# Side-chain variation in a minibinder against a MarR family transcriptional regulator

The surface covered by the binder is built from several helices and loops of a bacterial MarR family transcriptional regulator, and it presents a mixture of nonpolar, acidic and basic side chains. The binder is a 72-residue miniprotein with three helices. No experiment informs this account: every structure and every effect on binding is a computational prediction.

Target sequence: MSARPAPSWDPEAAPTFWINHASRLLMRQFEQRLRPLDFGMAYMPVVIALEEQGPLLQKQLAEYARVEQPTMAALLTRMERDGLIQREPHPDDKRASQISLSAKARERLPRAKEQLTEVAEQATAGLSERERATFMALLHRVVANLEPASGD

Starting binder sequence: GYPVLSDKELAGFKTLEEFREFWRKAAEAASKEVKENFGDDDDAQDTVIFTYWLLFMYYKKKYLKIMKKKKQ

Here is the predicted structure of the unmutated complex.
Amino acid sequence: MSARPAPSWDPEAAPTFWINHASRLLMRQFEQRLRPLDFGMAYMPVVIALEEQGPLLQKQLAEYARVEQPTMAALLTRMERDGLIQREPHPDDKRASQISLSAKARERLPRAKEQLTEVAEQATAGLSERERATFMALLHRVVANLEPASGD
Amino acid sequence: GYPVLSDKELAGFKTLEEFREFWRKAAEAASKEVKENFGDDDDAQDTVIFTYWLLFMYYKKKYLKIMKKKKQ
């Protein structure tokens, strides 16, 4: 049986294959780096909001994280189980409760942010300052090429 | 999939509240789709939540720059 060469399409020759692969590797790295701190990736919008703004209502957190209320409720239940948040009566409305960071979360949040930064440093390790600048510029051009055409 | 918004589409939102509401609906739809396709998969939901939040912050920044330019 004679085999003809397949059409010359090599996904690995295209930069887009590597962009997709790097993105999946980054998500896995984020997850793995946060797990020892008892953080999930989805916890980050909540802890950032609470660090920046102090105690907040569930509705305010849902708006900040751009999720529906039941999704935020389930997320907050997970975070409470993991000891990262606490609920307390709202000082101005006794029927409402507000969410605040626990001492555990406050203690660990700097390390969590550091872990996310370290993934970026790991990914670009060995690149010079000029190479990093060029890489960023090229990535921005790729993003611009793929976004919908702007209204001229 | 994620909303992908051109500068023209972003400029079409008259207020920040209009943009926020658009994004909320898109994120809500994405989370619902994950639930329908993968059930109670925390990892899949976490990926949607984290990714949509980062992209929201990115497009919000672009929107605010466009509106600031219009004021000048």
């Amino acid at each position: 049986m004679s085999a003809r060469p397949a059409p010359s399409w090599d996904p690995e020759a295209a930069p887009t294959f590597w962009i997709n692969h790097a993105s999946r590797l980054l998500m896995r790295q984020f997850e793995q780096r946060l797990r020892p701190l008892d953080f999930g990736m989805a916890y980050m919008p909540v802890v950032i909001a609470l660090e920046e703004q102090g105690p907040l209502l569930q509705k305010q957190l849902a708006e900040y994280a751009r999720v529906e209320q039941p999704t935020m409720a389930a997320l907050l239940t997970r975070m409470e189980r993991d000891g990262l948040i606490q609920r307390e009566p709202h000082p101005d409305d006794k029927r409402a409760s507000q969410i605040s960071l626990s001492a555990k979360a406050r203690e660990r949040l700097p390390r969590a942010k550091e872990q996310l930064t370290e993934v970026a440093e790991q990914a670009t390790a060995g690149l010079s300052e000029r190479e990093r600048a060029t890489f960023m510029a090229l990535l921005h051009r790729v993003v611009a090429n793929l976004e919908p055409a702007s209204g001229d | 999939g994620y909303p992908v918004l051109s500068d023209k589409e972003l400029a079409g939102f008259k207020t920040l509240e209009e943009f926020r509401e658009f994004w909320r609906k898109a994120a809500e739809a994405a989370s619902k789709e994950v639930k329908e396709n993968f059930g109670d998969d925390d990892d899949a939901q976490d990926t949607v939540i984290f990714t949509y939040w980062l992209l929201f912050m990115y497009y919000k920044k672009k929107y605010l720059k466009i509106m600031k330019k219009k004021k000048q």

Each design is made from, and compared with, the best one so far, called the baseline. Mutations always refer to the binder, and the starting sequence is the first baseline.

## 1. Val4Met/Phe56Val

Val4, in the binder's N-terminal loop, rests against target Glu147 and Pro148, while Phe56 in helix 3 lies against target Arg66. The double mutant ranks lower and is set aside. It cannot be placed reliably on the target, so its contacts are unknown. Valine may be too short to reach Arg66, or methionine may fit poorly, but the two effects cannot be separated.

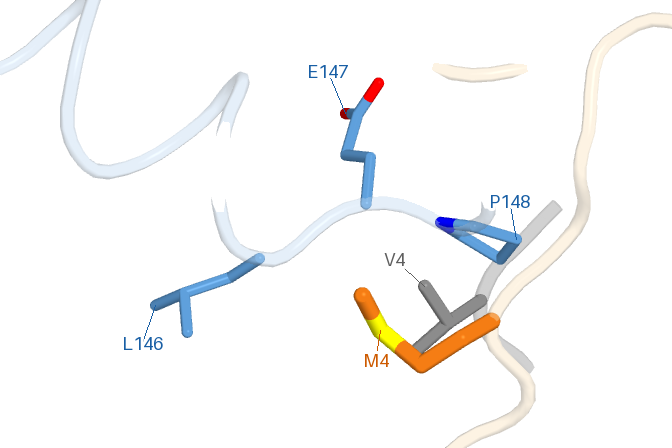
Val4Met beside target Leu146, Glu147 and Pro148, with the old side chain in gray, the new one in orange and target residues in blue. These views use one predicted model apiece and draw its polar contacts as dashes; only those that persist from model to model count as bonds in the text.

## 2. Asp42Pro/Ile49Ala

In binder helix 3, Asp42 forms a salt bridge with target Arg78, and Ile49 contacts target Ala42 and Val67. With both replaced, the design is predicted to bind worse, and no dependable binding mode emerges. Proline removes a charge and constrains the backbone, while alanine gives up nonpolar bulk; either could be responsible.

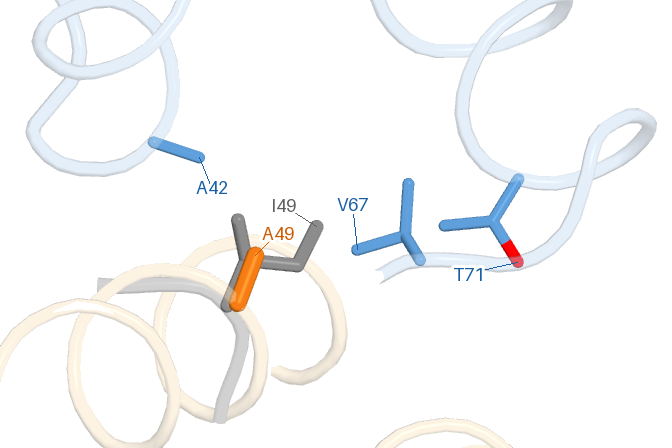
Ile49Ala, superimposed on the baseline pose, with target Ala42, Val67 and Thr71.

## 3. Arg24Ala

Arg24 in binder helix 2 only grazes target Arg66. Shortening it to alanine leaves the ranking essentially unchanged, and the baseline stands. Alanine makes the same marginal contact, suggesting that the long side chain contributes little in this setting. Elsewhere, binder Asp42 loses its packing and salt bridge with target Arg78 at no evident cost.

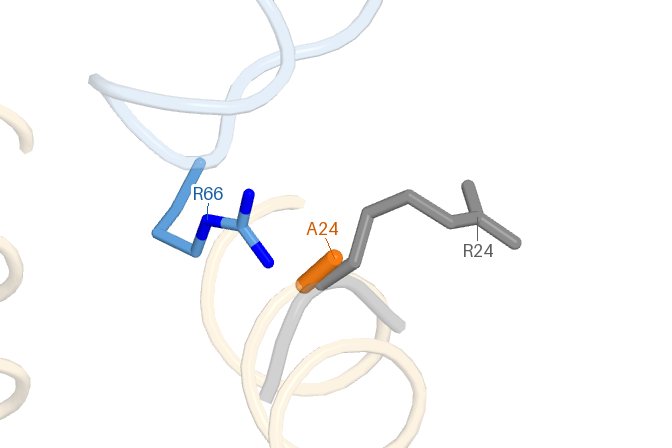
Arg24Ala next to target Arg66.

## 4. Trp53Leu

Trp53 projects from binder helix 3 onto target Pro45, Ile48 and Tyr64. The calculation disfavors leucine here and finds no well-defined complex. Because this is a single mutation, the loss belongs to position 53. Leucine is also hydrophobic, so the patch probably requires the breadth of the indole ring as well as its nonpolar character.

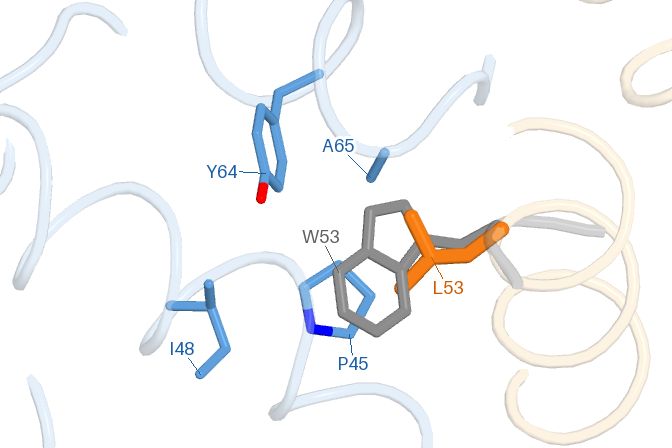
Trp53Leu, overlaid on the baseline pose, with target Pro45, Ile48, Tyr64 and Ala65.

## 5. Val34Ala

Val34 in binder helix 2 has no persistent contact with the target. The alanine variant ranks about level with the baseline and is not retained. It too stays clear of the target, which probably explains the indifference. The salt bridge from binder Asp42 to target Arg78 again disappears without apparent penalty.

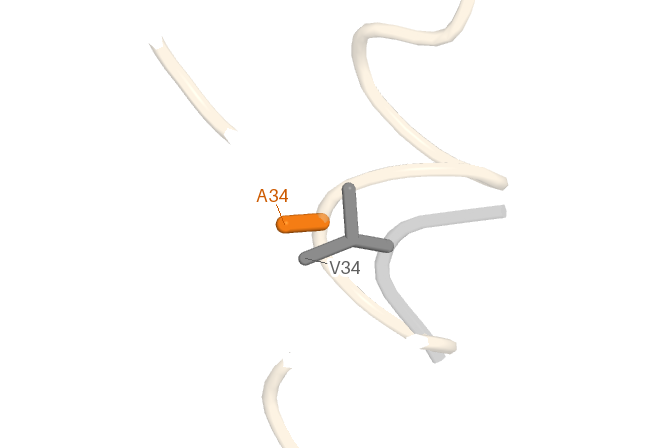
Val34Ala, with no target residue near enough to be drawn.

## 6. Glu28Asp/Ile49Ala

Glu28 in binder helix 2 lies against target Glu68 despite their like charges, and binder Ile49 touches target Ala42 and Val67. Shortening both makes the design less likely to bind, by the model, and leaves its position on the target uncertain. Ile49Ala also appears in design 2, which casts suspicion on the lost nonpolar packing, although neither design isolates it.

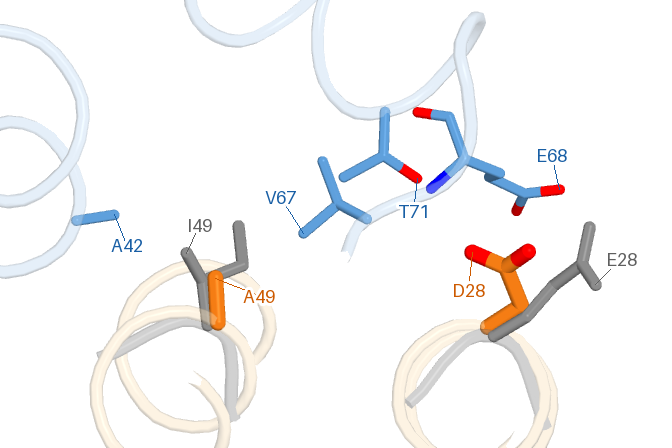
Glu28Asp/Ile49Ala, placed on the baseline pose, with target Ala42, Val67, Glu68 and Thr71.

## 7. Arg20Glu

Arg20 in binder helix 2 leans on target Arg66 and forms a backbone hydrogen bond to it. With the charge reversed, the modelled interface improves, and this design becomes the baseline. Glu20 keeps the hydrogen bond but loses the packing, and no salt bridge appears. The likely benefit is a more suitable electrostatic environment, with a negative charge replacing a positive one near the target's arginine.

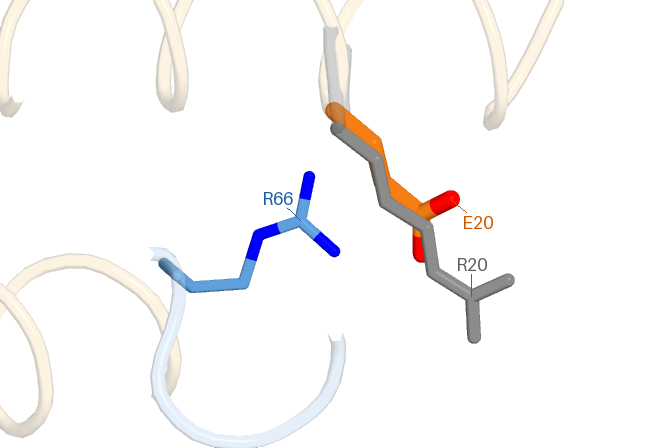
Arg20Glu alongside target Arg66.

## 8. Leu5Tyr/Asp46Tyr

Leu5, in the binder's N-terminal loop, makes no lasting target contact, whereas Asp46 in helix 3 touches target Ala42 and pairs with target Arg78. The design with tyrosine at both sites ranks far lower. No reliable complex is obtained. Exchanging a compact carboxylate for a bulky neutral ring at position 46 is the more plausible cause, though a contribution from Leu5Tyr cannot be excluded.

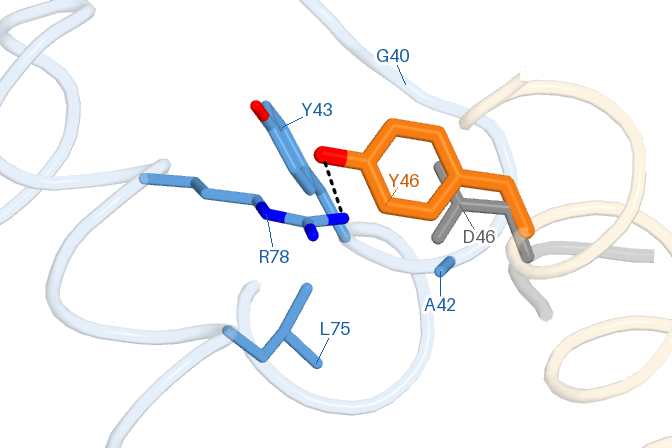
Asp46Tyr among target Gly40, Ala42, Tyr43, Leu75 and Arg78.

## 9. Ala27Thr

Ala27 in binder helix 2 makes only glancing contact with target Arg66. Threonine is favored by the calculation and is carried forward. It lightly touches target Arg66 and Val67, and binder Arg24 now settles against both, despite sharing the charge of Arg66. Binder Ile49 meanwhile loses contact with Val67. The gain may come from this local repacking more than from the threonine's own contacts.

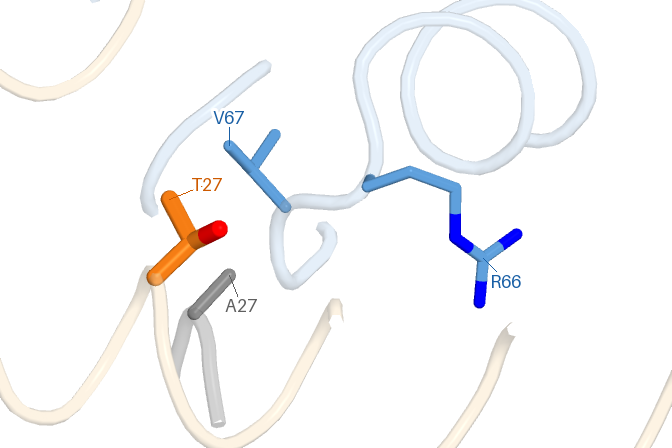
Ala27Thr near target Arg66 and Val67.

## 10. Glu20Trp/Asp46Thr

Binder Glu20 has a backbone hydrogen bond to target Arg66. Binder Asp46 now contacts target Met41 and Ala42, hydrogen-bonds to the Met41 backbone and forms a salt bridge with target Arg78. Predicted binding is far worse after the two mutations, and the binder has no settled placement. Threonine cannot supply the charge of aspartate, so the result agrees with design 8 in implicating position 46. However, the favorable glutamate at position 20 is lost too.

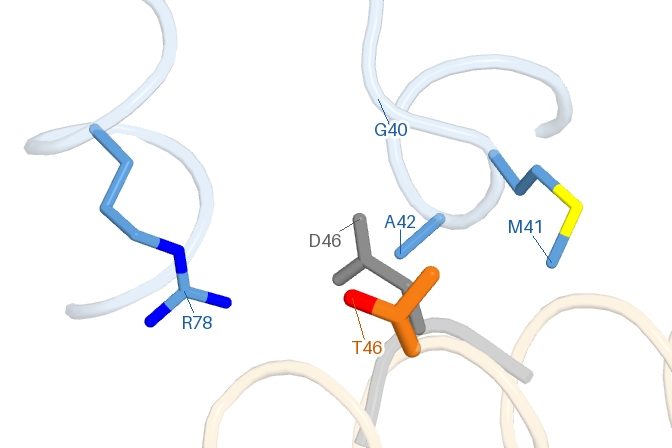
Asp46Thr with target Gly40, Met41, Ala42 and Arg78.

## 11. Gly1Gln/Met57Phe

Neither Gly1 at the binder's N-terminus nor Met57 in helix 3 consistently touches the target. The modelled interface deteriorates when both are mutated. Gln1 remains free and Phe57 brushes target Tyr64; elsewhere, binder Glu20 gains packing against target Arg66 while binder Thr51 parts from target Met27. The rigid ring may shift helix 3, but these contacts offer no clear explanation.

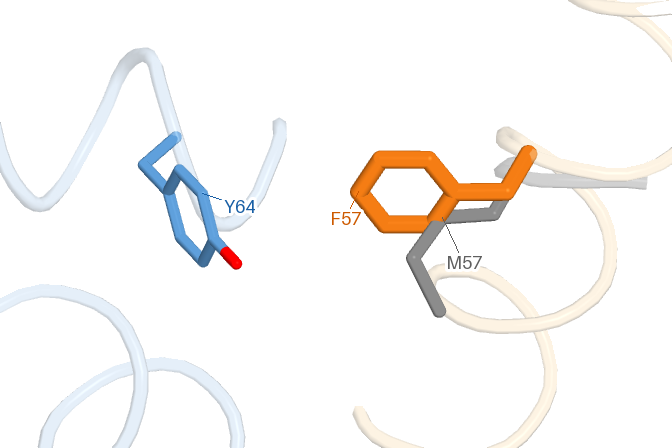
Met57Phe beside target Tyr64.

## 12. Asp43Ala/Phe56Tyr

In binder helix 3, Asp43 sits against the similarly charged target Glu31, and Phe56 rests on target Arg66. This design ranks higher, and both mutations enter the baseline. Ala43 just reaches target Met41, Tyr56 preserves the contact with Arg66, and binder Arg24 gains packing against target Glu68. Relief of the repulsion between carboxylates is a reasonable explanation, although the tyrosine may also contribute.

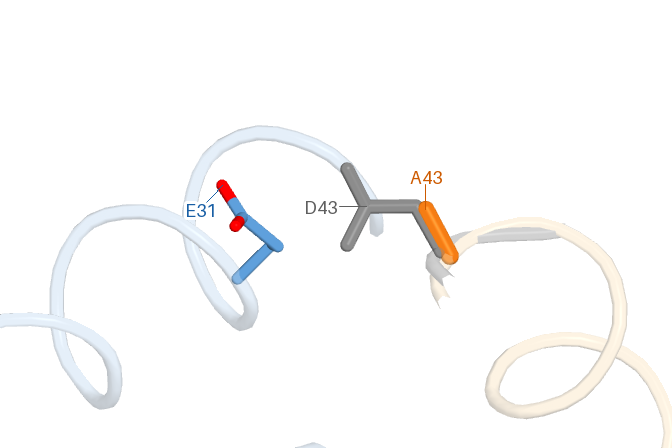
Asp43Ala opposite target Glu31.

## 13. Tyr59Arg

Tyr59 in binder helix 3 is only marginally in contact with target Glu147. Arginine makes no appreciable difference to predicted binding and is not adopted. It finds no stable partner, and binder Lys62 loses its salt bridge to Glu147. A basic residue placed near an acidic one need not pair with it, and the Lys62 bridge itself appears dispensable.

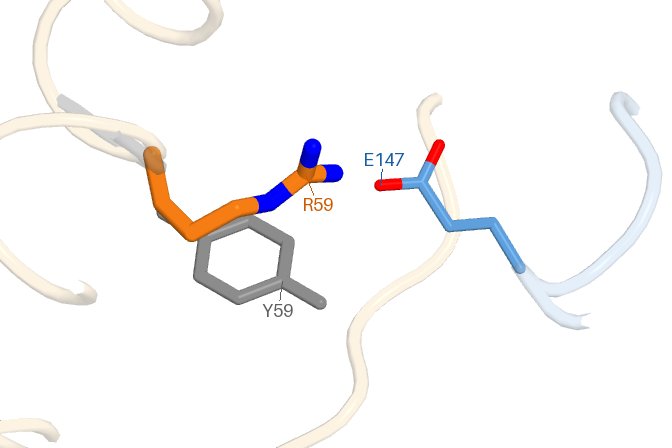
Tyr59Arg near target Glu147.

## 14. Glu9Lys/Thr27Tyr

Glu9 in binder helix 1 has no regular target contact, while binder Thr27 skims target Arg66 and Val67. The calculation strongly disfavors this pair of mutations. Lys9 stays off the target and Tyr27 packs against Val67, but binder Arg24 loses its contacts with Arg66 and Val67. The large ring may displace Arg24, undoing the arrangement seen in design 9, though the charge reversal at position 9 could also matter.

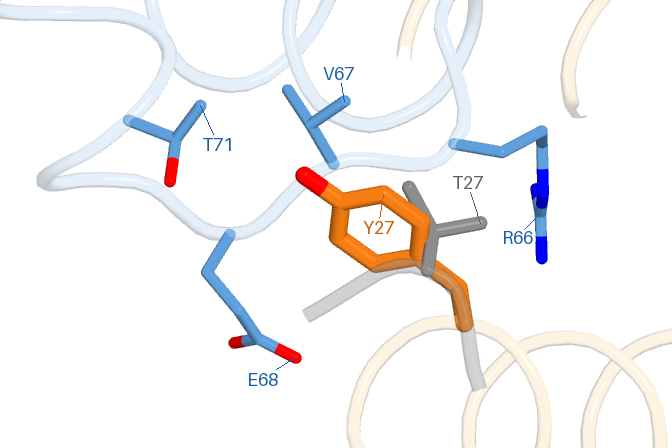
Thr27Tyr with target Arg66, Val67, Glu68 and Thr71.

## 15. Glu21Asp/Thr47Arg

Glu21 in binder helix 2 scarcely reaches target Arg66, and Thr47 in helix 3 has a similarly faint contact with target Met41. The mutated design is predicted to bind better and replaces the baseline. Asp21 forms a salt bridge with Arg66, while Arg47 lies along Met41 and pairs with target Glu31. Each new residue complements a target charge, so either or both could account for the gain.

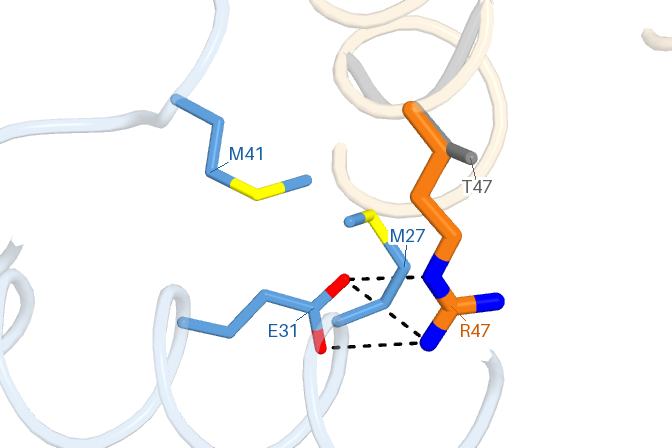
Thr47Arg among target Met27, Glu31 and Met41.

## 16. Glu20Leu/Phe50Asn

Binder Glu20 both touches and hydrogen-bonds to target Arg66, and Phe50 in helix 3 nestles among target Phe30, Met41 and Met44. By the model, the double mutant is far less likely to bind. Leu20 retains the packing and backbone bond, but Asn50 reaches only Met41. That target residue also loses its hydrogen bond with binder Asp46 and its packing with binder Arg47. A small polar amide probably suits this hydrophobic patch poorly, although the lost charge at position 20 may add to the penalty.

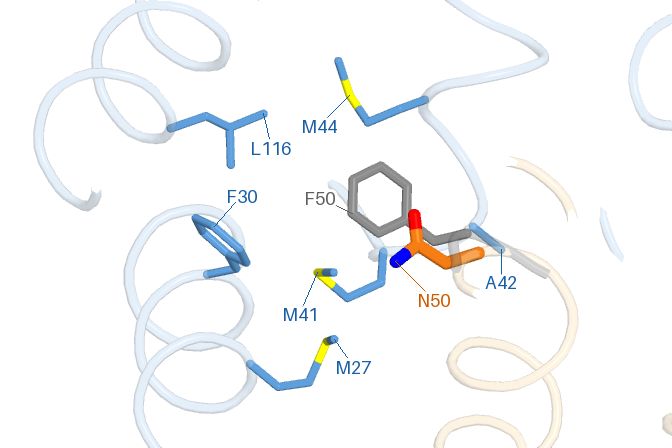
Phe50Asn with target Met27, Phe30, Met41, Ala42, Met44 and Leu116.

## 17. Glu28Phe

In the current baseline, binder Glu28 contacts target Val67 and Glu68 and forms hydrogen bonds to the Glu68 backbone and to target Thr71. The phenylalanine variant ranks lower. Its ring keeps only the packing against Glu68. The hydrogen bonds thus appear to be worth more than any relief gained by removing a negative charge beside the target's glutamate.

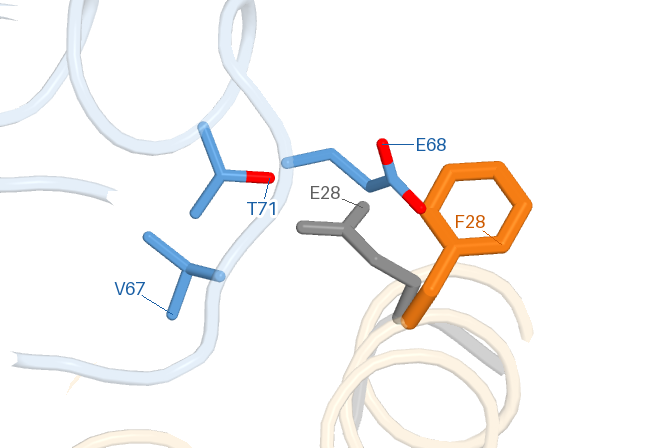
Glu28Phe beside target Val67, Glu68 and Thr71.

## 18. Asp42Glu

Binder Asp42 lies against target Arg78 in a salt bridge. Lengthening it to glutamate leaves the ranking about the same, so the baseline is kept. Glu42 maintains these interactions and also pairs with target Arg81. As in designs 3 and 5, ion pairs at this position seem to carry little weight, perhaps because water competes for them.

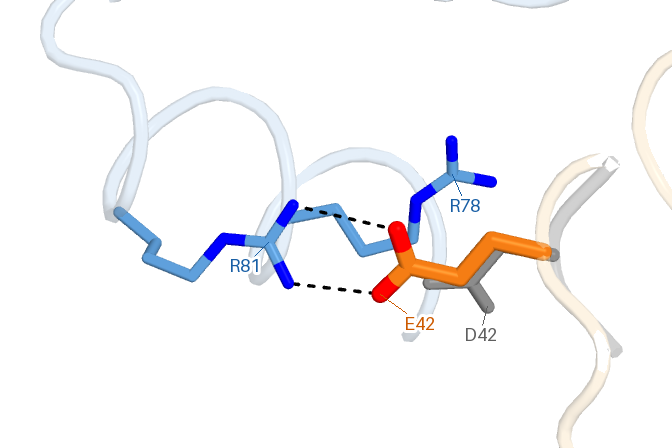
Asp42Glu with target Arg78 and Arg81.

## The resulting design and the preferences of the target

The best design overall is design 15, which carries Arg20Glu/Glu21Asp/Ala27Thr/Asp43Ala/Thr47Arg/Phe56Tyr. It ranks far higher than the starting sequence, and its interface is predicted with confidence.

Final binder sequence: GYPVLSDKELAGFKTLEEFEDFWRKATEAASKEVKENFGDDDAAQDRVIFTYWLLYMYYKKKYLKIMKKKKQ

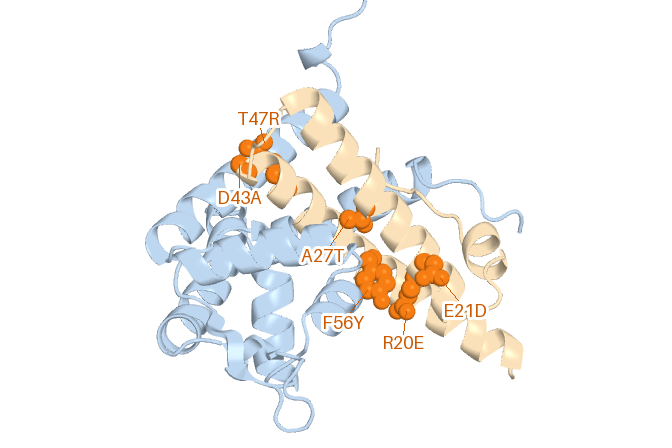
The whole final complex, with the target in pale blue, the binder in pale orange and the side chains that differ from the start as orange spheres.

The predictions favor large aromatic side chains on binder helix 3: Trp53 against target Pro45, Ile48, Tyr64 and Ala65, and Phe50 against target Phe30, Met41 and Met44. Nearby, they favor retaining the nonpolar binder Ile49 and the compact, acidic Asp46, which engages target Arg78 and the backbone of target Met41 and Ala42. Of these binder positions, only Trp53 is tested alone; the others rest on paired mutations.

Around this core, the calculation prefers complementary charge and hydrogen bonding. On the binder, this means acidic residues at 20 and 21 and an aromatic ring at 56 near target Arg66, a neutral residue at 43 and arginine at 47 near target Glu31, threonine at 27, and glutamate at 28 to bond with target Glu68 and Thr71. Single mutations support the choices at 20, 27 and 28. By contrast, salt bridges from binder positions 42 and 62 seem to matter little. The predictions argue against shrinking the hydrophobic anchors, replacing Asp46, placing bulky rings at 27 or 28, or restoring like charges at 20 and 43.